Student: The target is pyruvate synthase subunit PorC: MIEIRFHGRGGQGAVTAAEILAKAAFYDGKYSQAFPFFGVERRGAPVLAFVRIDNKPIRIRYQVYKPNYVIVLDDKLVESVDVFKGLHEPAVVVINSKNEIKKEGVKIYSVDATNIALETLGSPIVNTAMLGAFVGATKIIKLDSLIKAIKNSFKDKIGEKNAKAAVKGYESVVG

The starting binder is: RIWDIIIRNNGDMMRIKTIVTDEQGNESPKVDIVPLSALKEVIDIILESVEPGDTVSIREAKEQ

Here is the predicted structure of the unmutated complex.
């Protein structure tokens, strides 16, 4: 079973990103579960979302304490939140940042997803670019399955633009 | 205790939204994405996880 934690700010769509990834897992022939952190949230405040993926129905329904992977939608969160808390092998982090970030024992992929979003969507909505980078970095889900999930989640032109953002995010980490 | 279960068969991809509400009124939502063939097993898993004093709602989530 694979456990993933998203870090975002209120309004960045961390929960939406988690649900898209869960749909992508389904299109990849897997079982998935997505959920937010239960609690009081404020706009601009740190927000958590989670995804579980497995080859069989998921029996665990408690909080994710030891994620295999972490996706950070805003690199400023590293200053106020321990985004590495509980991180477990293979310990891969994908972070929206122009800057290289290093942590001993952790594989970190920095992606300028804000720029990708501006180029493809005309707005700084980084969800799908970050999901593309995540899939490229980890290969746990096929890119085609992610694109199907994106087009299931967004209609017409918006779906096409979000798919392009995901492809660019994927290419930024694969090469 | 089960409050309601509302399921509509909208094809093979089942987006099952569960809301567990504790005695203090705190809600814990989750979405399970599963094939239709696994629906009964997933509902059984959800029901097995409910604690005394909880209220549970299980619904197929609609497209947004």
């Amino acid at each position: 079973m694979i456990e993933i934690r998203f870090h975002g700010r209120g309004g960045q769509g961390a929960v939406t990103a988690a649900e898209i990834l869960a749909k992508a897992a389904f299109y990849d022939g897997k079982y998935s579960q997505a959920f937010p952190f239960f609690g009081v949230e404020r706009r601009g405040a740190p927000v958590l979302a989670f995804v579980r993926i497995d080859n069989k129905p998921i029996r665990i329904r408690y909080q994710v304490y030891k994620p295999n992977y972490v996706i950070v939608l805003d690199d400023k969160l590293v200053e106020s939140v321990d985004v590495f808390k509980g991180l477990h092998e293979p310990a891969v982090v994908v972070i929206n940042s122009k800057n290289e970030i290093k942590k001993e024992g952790v594989k970190i992929y920095s992606v300028d997803a804000t720029n990708i979003a501006l180029e493809t969507l005309g707005s700084p909505i980084v969800n799908t670019a970050m999901l593309g980078a995540f899939v490229g970095a980890t290969k746990i889900i096929k890119l085609d399955s992610l694109i199907k999930a994106i087009k299931n989640s967004f209609k017409d032109k918006i779906g096409e633009k979000n798919a392009k953002a995901a492809v660019k995010g994927y290419e930024s980490v694969v090469g | 205790r089960i409050w309601d279960i509302i399921i509509r068969n909208n094809g093979d991809m089942m987006r099952i939204k569960t809301i567990v509400t504790d005695e203090q009124g705190n809600e814990s939502p989750k979405v399970d994405i599963v094939p239709l063939s696994a629906l009964k097993e997933v509902i059984d898993i959800i029901l097995e996880s409910v604690e005394p004093g909880d209220t549970v709602s299980i619904r197929e989530a609609k497209e947004q």

Tutor: All structures and binding outcomes here are computed predictions, not measurements.

Student: The first trial changes binder A to R at position 38, a helix residue against target Y31, and E to K at position 63, a loop residue salt-bridged to target K23. Does that help or hurt?

Tutor: It is predicted to hurt badly, so the start remains the incumbent. No reliable binding arrangement emerges. Arginine may crowd Y31, and lysine may repel K23.

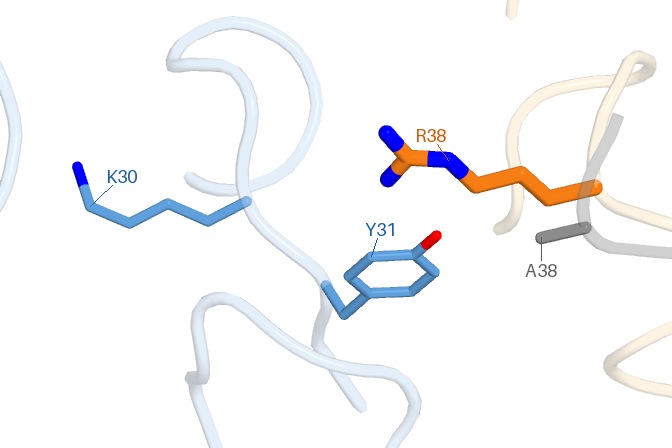
A to R at position 38 beside target K30 and Y31, with the old side chain gray, the new orange and target residues blue. These views use one predicted model apiece and draw its polar contacts as dashes; the discussion ignores those that don't recur across predictions.

Student: Is D to E at position 32, with V to A at position 34, likely to hurt? On the binder's third strand, D32 hydrogen-bonds to target Q33 and salt-bridges target R61, while V34 touches target Y31.

Tutor: Yes, predicted binding weakens. Both replacements keep those partners, but binder S49 loses R61. The longer acid may shift R61, or alanine may cover Y31 less well.

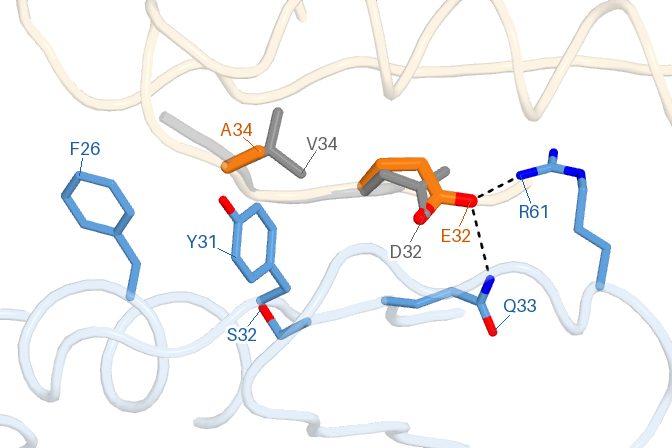
D to E at position 32 and V to A at position 34, near target Y31, Q33 and R61.

Student: Should D to L at position 12, in a loop grazing target F26, and D to Q at position 32, target R61's partner, go into affinity maturation?

Tutor: No, they seem to undermine modelled binding severely. The binder's placement becomes uncertain, possibly because neutral glutamine cannot keep the salt bridge.

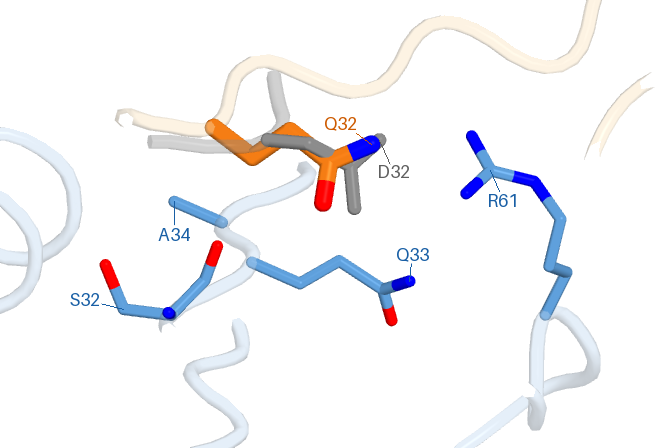
D to Q at position 32, overlaid on the earlier pose near target Q33 and R61.

Student: Is binding tighter or looser with E to D at position 27, on the third strand skimming target F38, and E to G at position 63, target K23's partner?

Tutor: Neither; predicted affinity roughly matches the incumbent, which stays. Binder D27 still skims F38, and glycine gives up the salt bridge, suggesting that it is dispensable.

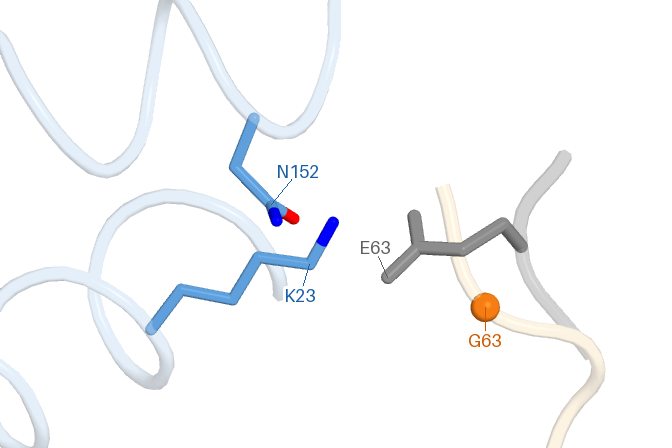
E to G at position 63, near target K23 and N152.

Student: Do S to N at position 28 and P to I at position 35 improve or worsen binding? On the third strand, the serine brushes target F38 and the proline rests against target F26 and Y31.

Tutor: They greatly worsen it in the prediction, leaving no dependable complex. Proline's compact, rigid ring may suit those aromatics, though neither substitution is tested alone.

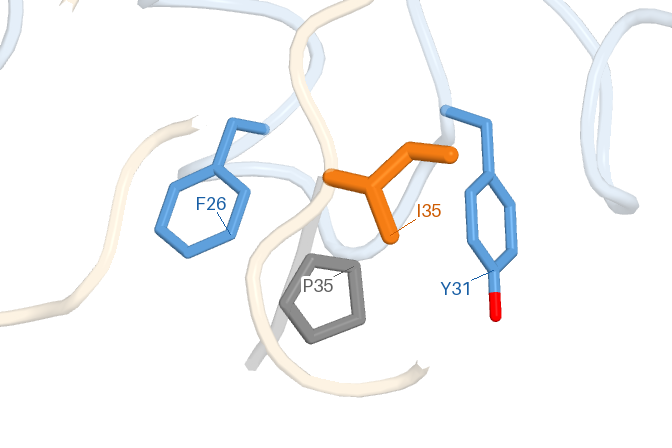
P to I at position 35, overlaid on the earlier pose near target F26 and Y31.

Student: Does S to A at position 28, by target F38, help or hurt alongside I to Q at position 45, where the helix meets target R59?

Tutor: It hurts computed binding greatly, and the docking is uncertain. Glutamine may cover R59's hydrocarbon stretch poorly, but losing the serine could also matter, as in the previous trial.

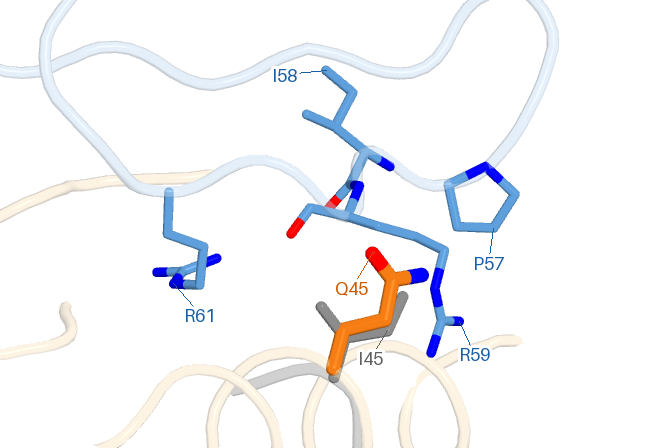
I to Q at position 45, overlaid on the earlier pose near target P57 and R59.

Student: Is harm likely from D to I at position 12, grazing target F26, and P to M at position 29, a third-strand contact with target P36?

Tutor: No, predicted binding stays about level, and the incumbent stands. Both contacts persist, and binder M13 additionally reaches target K23 and Y27. These two positions appear tolerant.

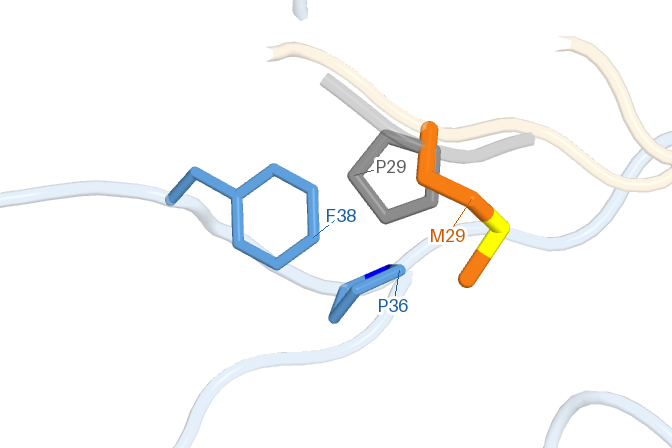
P to M at position 29, near target P36 and F38.

Student: Should N to I at position 26 and E to L at position 41 go forward? The third-strand asparagine has no lasting target contact; the helical glutamate lies against target P57.

Tutor: No, expected binding falls sharply. Binder I26 finds no steady partner, L41 still meets P57, and binder A38 loses target Y31. These small changes hardly explain the drop.

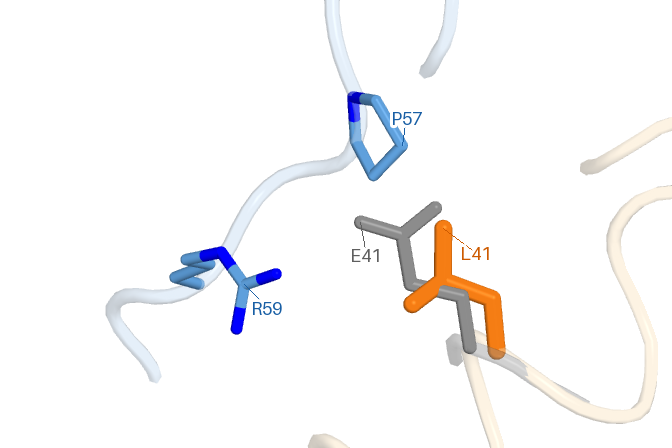
E to L at position 41, near target P57 and R59.

Student: Is binding tighter or looser with D to G at position 12, grazing target F26, and V to Q at position 42, a helix residue just reaching target P57?

Tutor: Tighter, by prediction, and this becomes the incumbent. Glycine still grazes F26, while glutamine hydrogen-bonds to the backbone of target I58, as valine's side chain cannot. That may explain the gain, although glycine could contribute. Binder R15 loses its salt bridge to target E19.

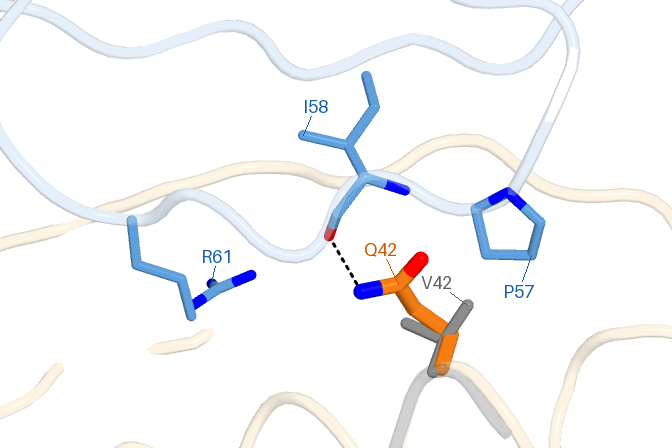
V to Q at position 42, near target P57, I58 and R61.

Student: Do G to F at position 12, by target F26, and R to Q at position 15, on the second strand against target K23, improve or worsen binding?

Tutor: Neither; the pair is modelled as neutral and is not kept. Phenylalanine only brushes F26, and glutamine scarcely reaches K23. Removing a positive charge beside K23 may offset lost contacts, including binder S49 with target R61 and binder E63 with K23.

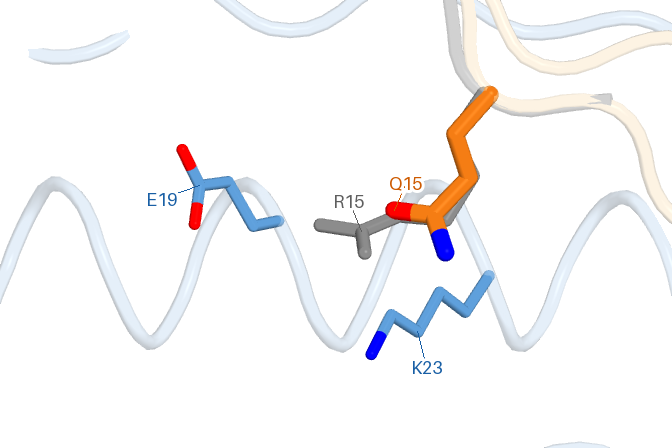
R to Q at position 15, near target E19 and K23.

Student: Do M to R at position 13, on the second strand against target F26, and Q to K at position 42, bonded to target I58, help or hurt?

Tutor: They hurt predicted binding badly. Lysine keeps the backbone bond, and arginine keeps F26 while hydrogen-bonding to target Y27 and N152. However, it presses against target K23, which binder E63 loses and binder R15 trades for target E19. Added positive charge near a basic surface may outweigh the new bonds.

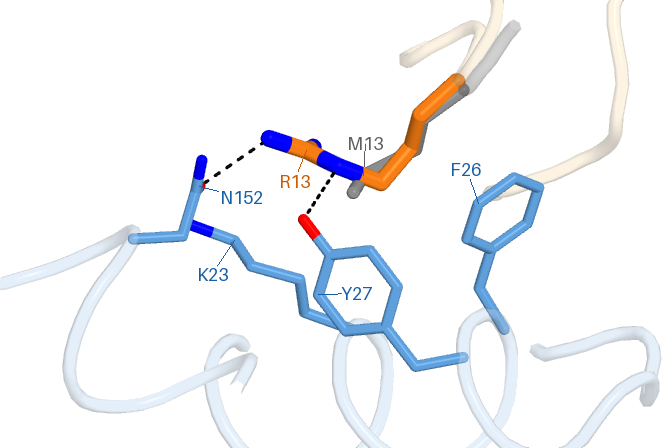
M to R at position 13, near target K23, F26, Y27 and N152.

Student: Are K to E at position 30 and I to T at position 33, both on the third strand, likely to hurt? The lysine touches target Q33, F35 and R61, bonding to R61's backbone. The isoleucine covers target A22, K23 and F26 and pairs backbones with target S32.

Tutor: Yes, the computed loss is large. Glutamate keeps F35, hydrogen-bonds to Q33 and salt-bridges R61. Threonine keeps F26 and S32 but loses A22 and K23, and binder S49 and E63 lose their contacts too. Poorer hydrophobic filling is a plausible cause.

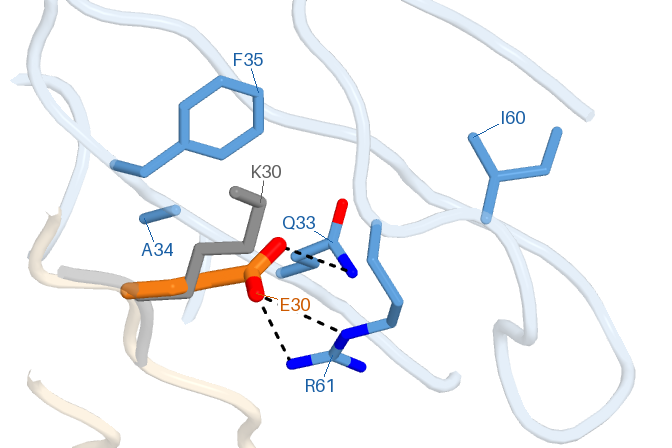
K to E at position 30, near target Q33, F35 and R61.

Student: Should maturation include D to H at position 32, paired with target Q33 and R61, and I to D at position 33, over target A22, K23 and F26?

Tutor: No, predicted binding is far weaker, with no trustworthy placement. Histidine probably forfeits the salt bridge, while aspartate would bury a charge against a largely nonpolar patch.

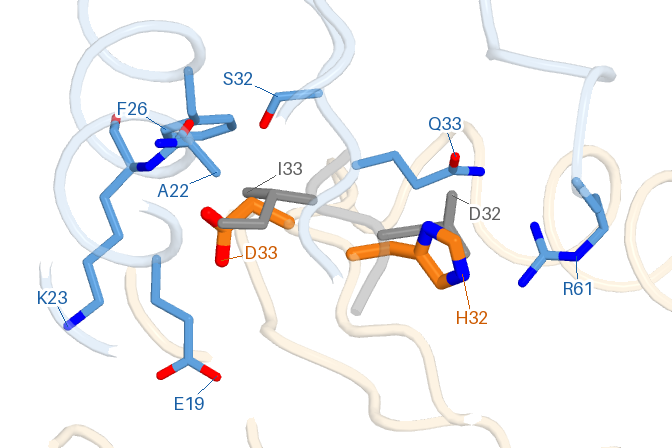
D to H at position 32 and I to D at position 33, overlaid on the earlier pose near target A22, F26 and R61.

Student: Is binding tighter or looser with M to N at position 13, against target F26, and R to F at position 15, against target K23?

Tutor: Much looser, as modelled, and no convincing complex forms. Asparagine may be too short and polar for F26, or phenylalanine too bulky beside K23.

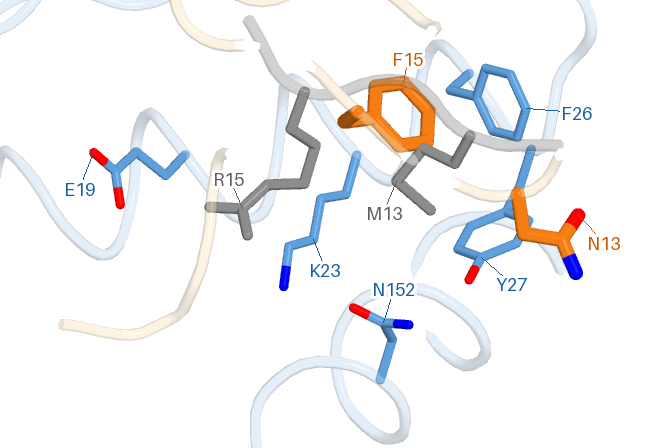
M to N at position 13 and R to F at position 15, overlaid on the earlier pose near target K23 and F26.

Student: Do R to L at position 15, against target K23, and K to I at position 30, against target Q33, F35 and R61, improve or worsen binding?

Tutor: They improve predicted binding, and both join the incumbent. Leucine only grazes K23. Isoleucine loses the bond to R61's backbone but touches all three partners plus target F38. Binder N10, M13 and S28 gain target N152, K23 and F38 respectively, while binder S49 and E63 lose their contacts. Less charge repulsion and better nonpolar packing may both contribute.

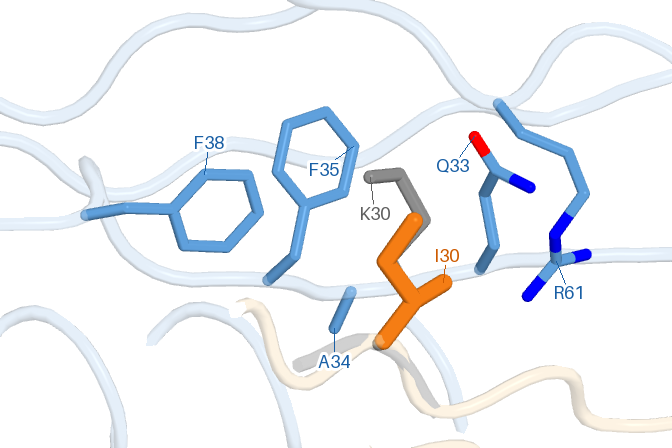
K to I at position 30, near target Q33, F35, F38 and R61.

Student: Do D to L at position 32, paired with target Q33 and R61, and I to F at position 33, over target A22, K23 and F26, help or hurt?

Tutor: They hurt expected binding severely, leaving the arrangement unresolved. Leucine cannot make aspartate's polar bonds, and phenylalanine may overfill the space.

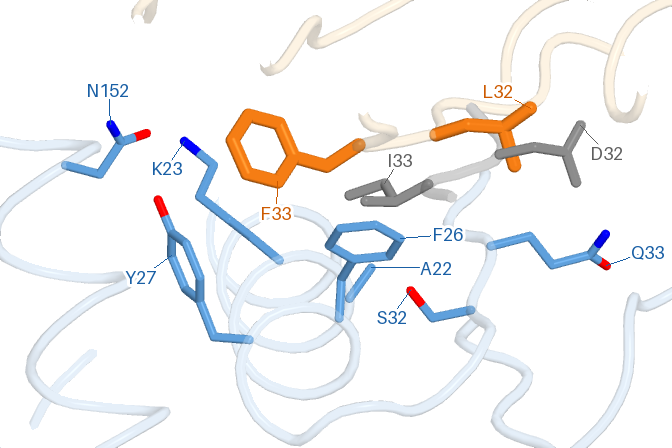
D to L at position 32 and I to F at position 33, near target A22, K23, F26 and Q33.

Student: Which design is best overall?

Tutor: The incumbent carrying G12, L15, I30 and Q42, predicted to bind far better than the start: RIWDIIIRNNGGMMLIKTIVTDEQGNESPIVDIVPLSALKEQIDIILESVEPGDTVSIREAKEQ

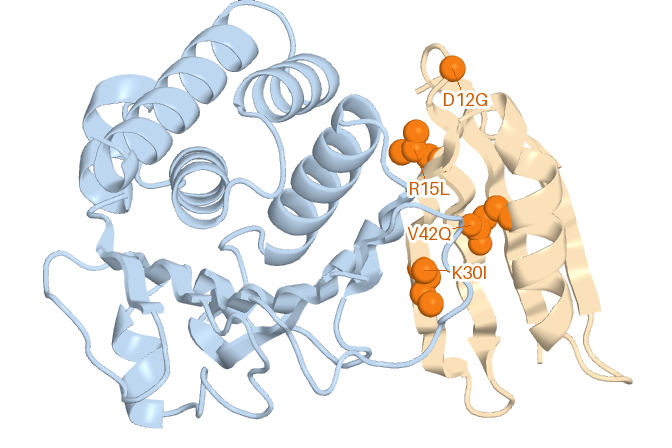
The final complex, with the target pale blue, the binder pale orange and side chains differing from the start as orange spheres.

Student: What does this target want from a binder?

Tutor: The predictions favor a strand whose V31 and I33 pair backbones with target A34 and S32. Along it, they favor aspartate at position 32 for target Q33 and R61, isoleucine at 33 and proline at 35 around target F26, and a nonpolar residue at 30 for target F35 and F38. Nearby, they favor methionine at 13, leucine at 15 and a small residue at 38. On the helix, a hydrogen-bonding residue at 42 and isoleucine at 45 suit the target loop from P57 to R59.

Because substitutions come in pairs, these individual preferences are inferences. Binder positions 12 and 29 look permissive, but the predictions disfavor extra positive charge near target K23, losing the acid at position 32, and polar or oversized residues at position 33.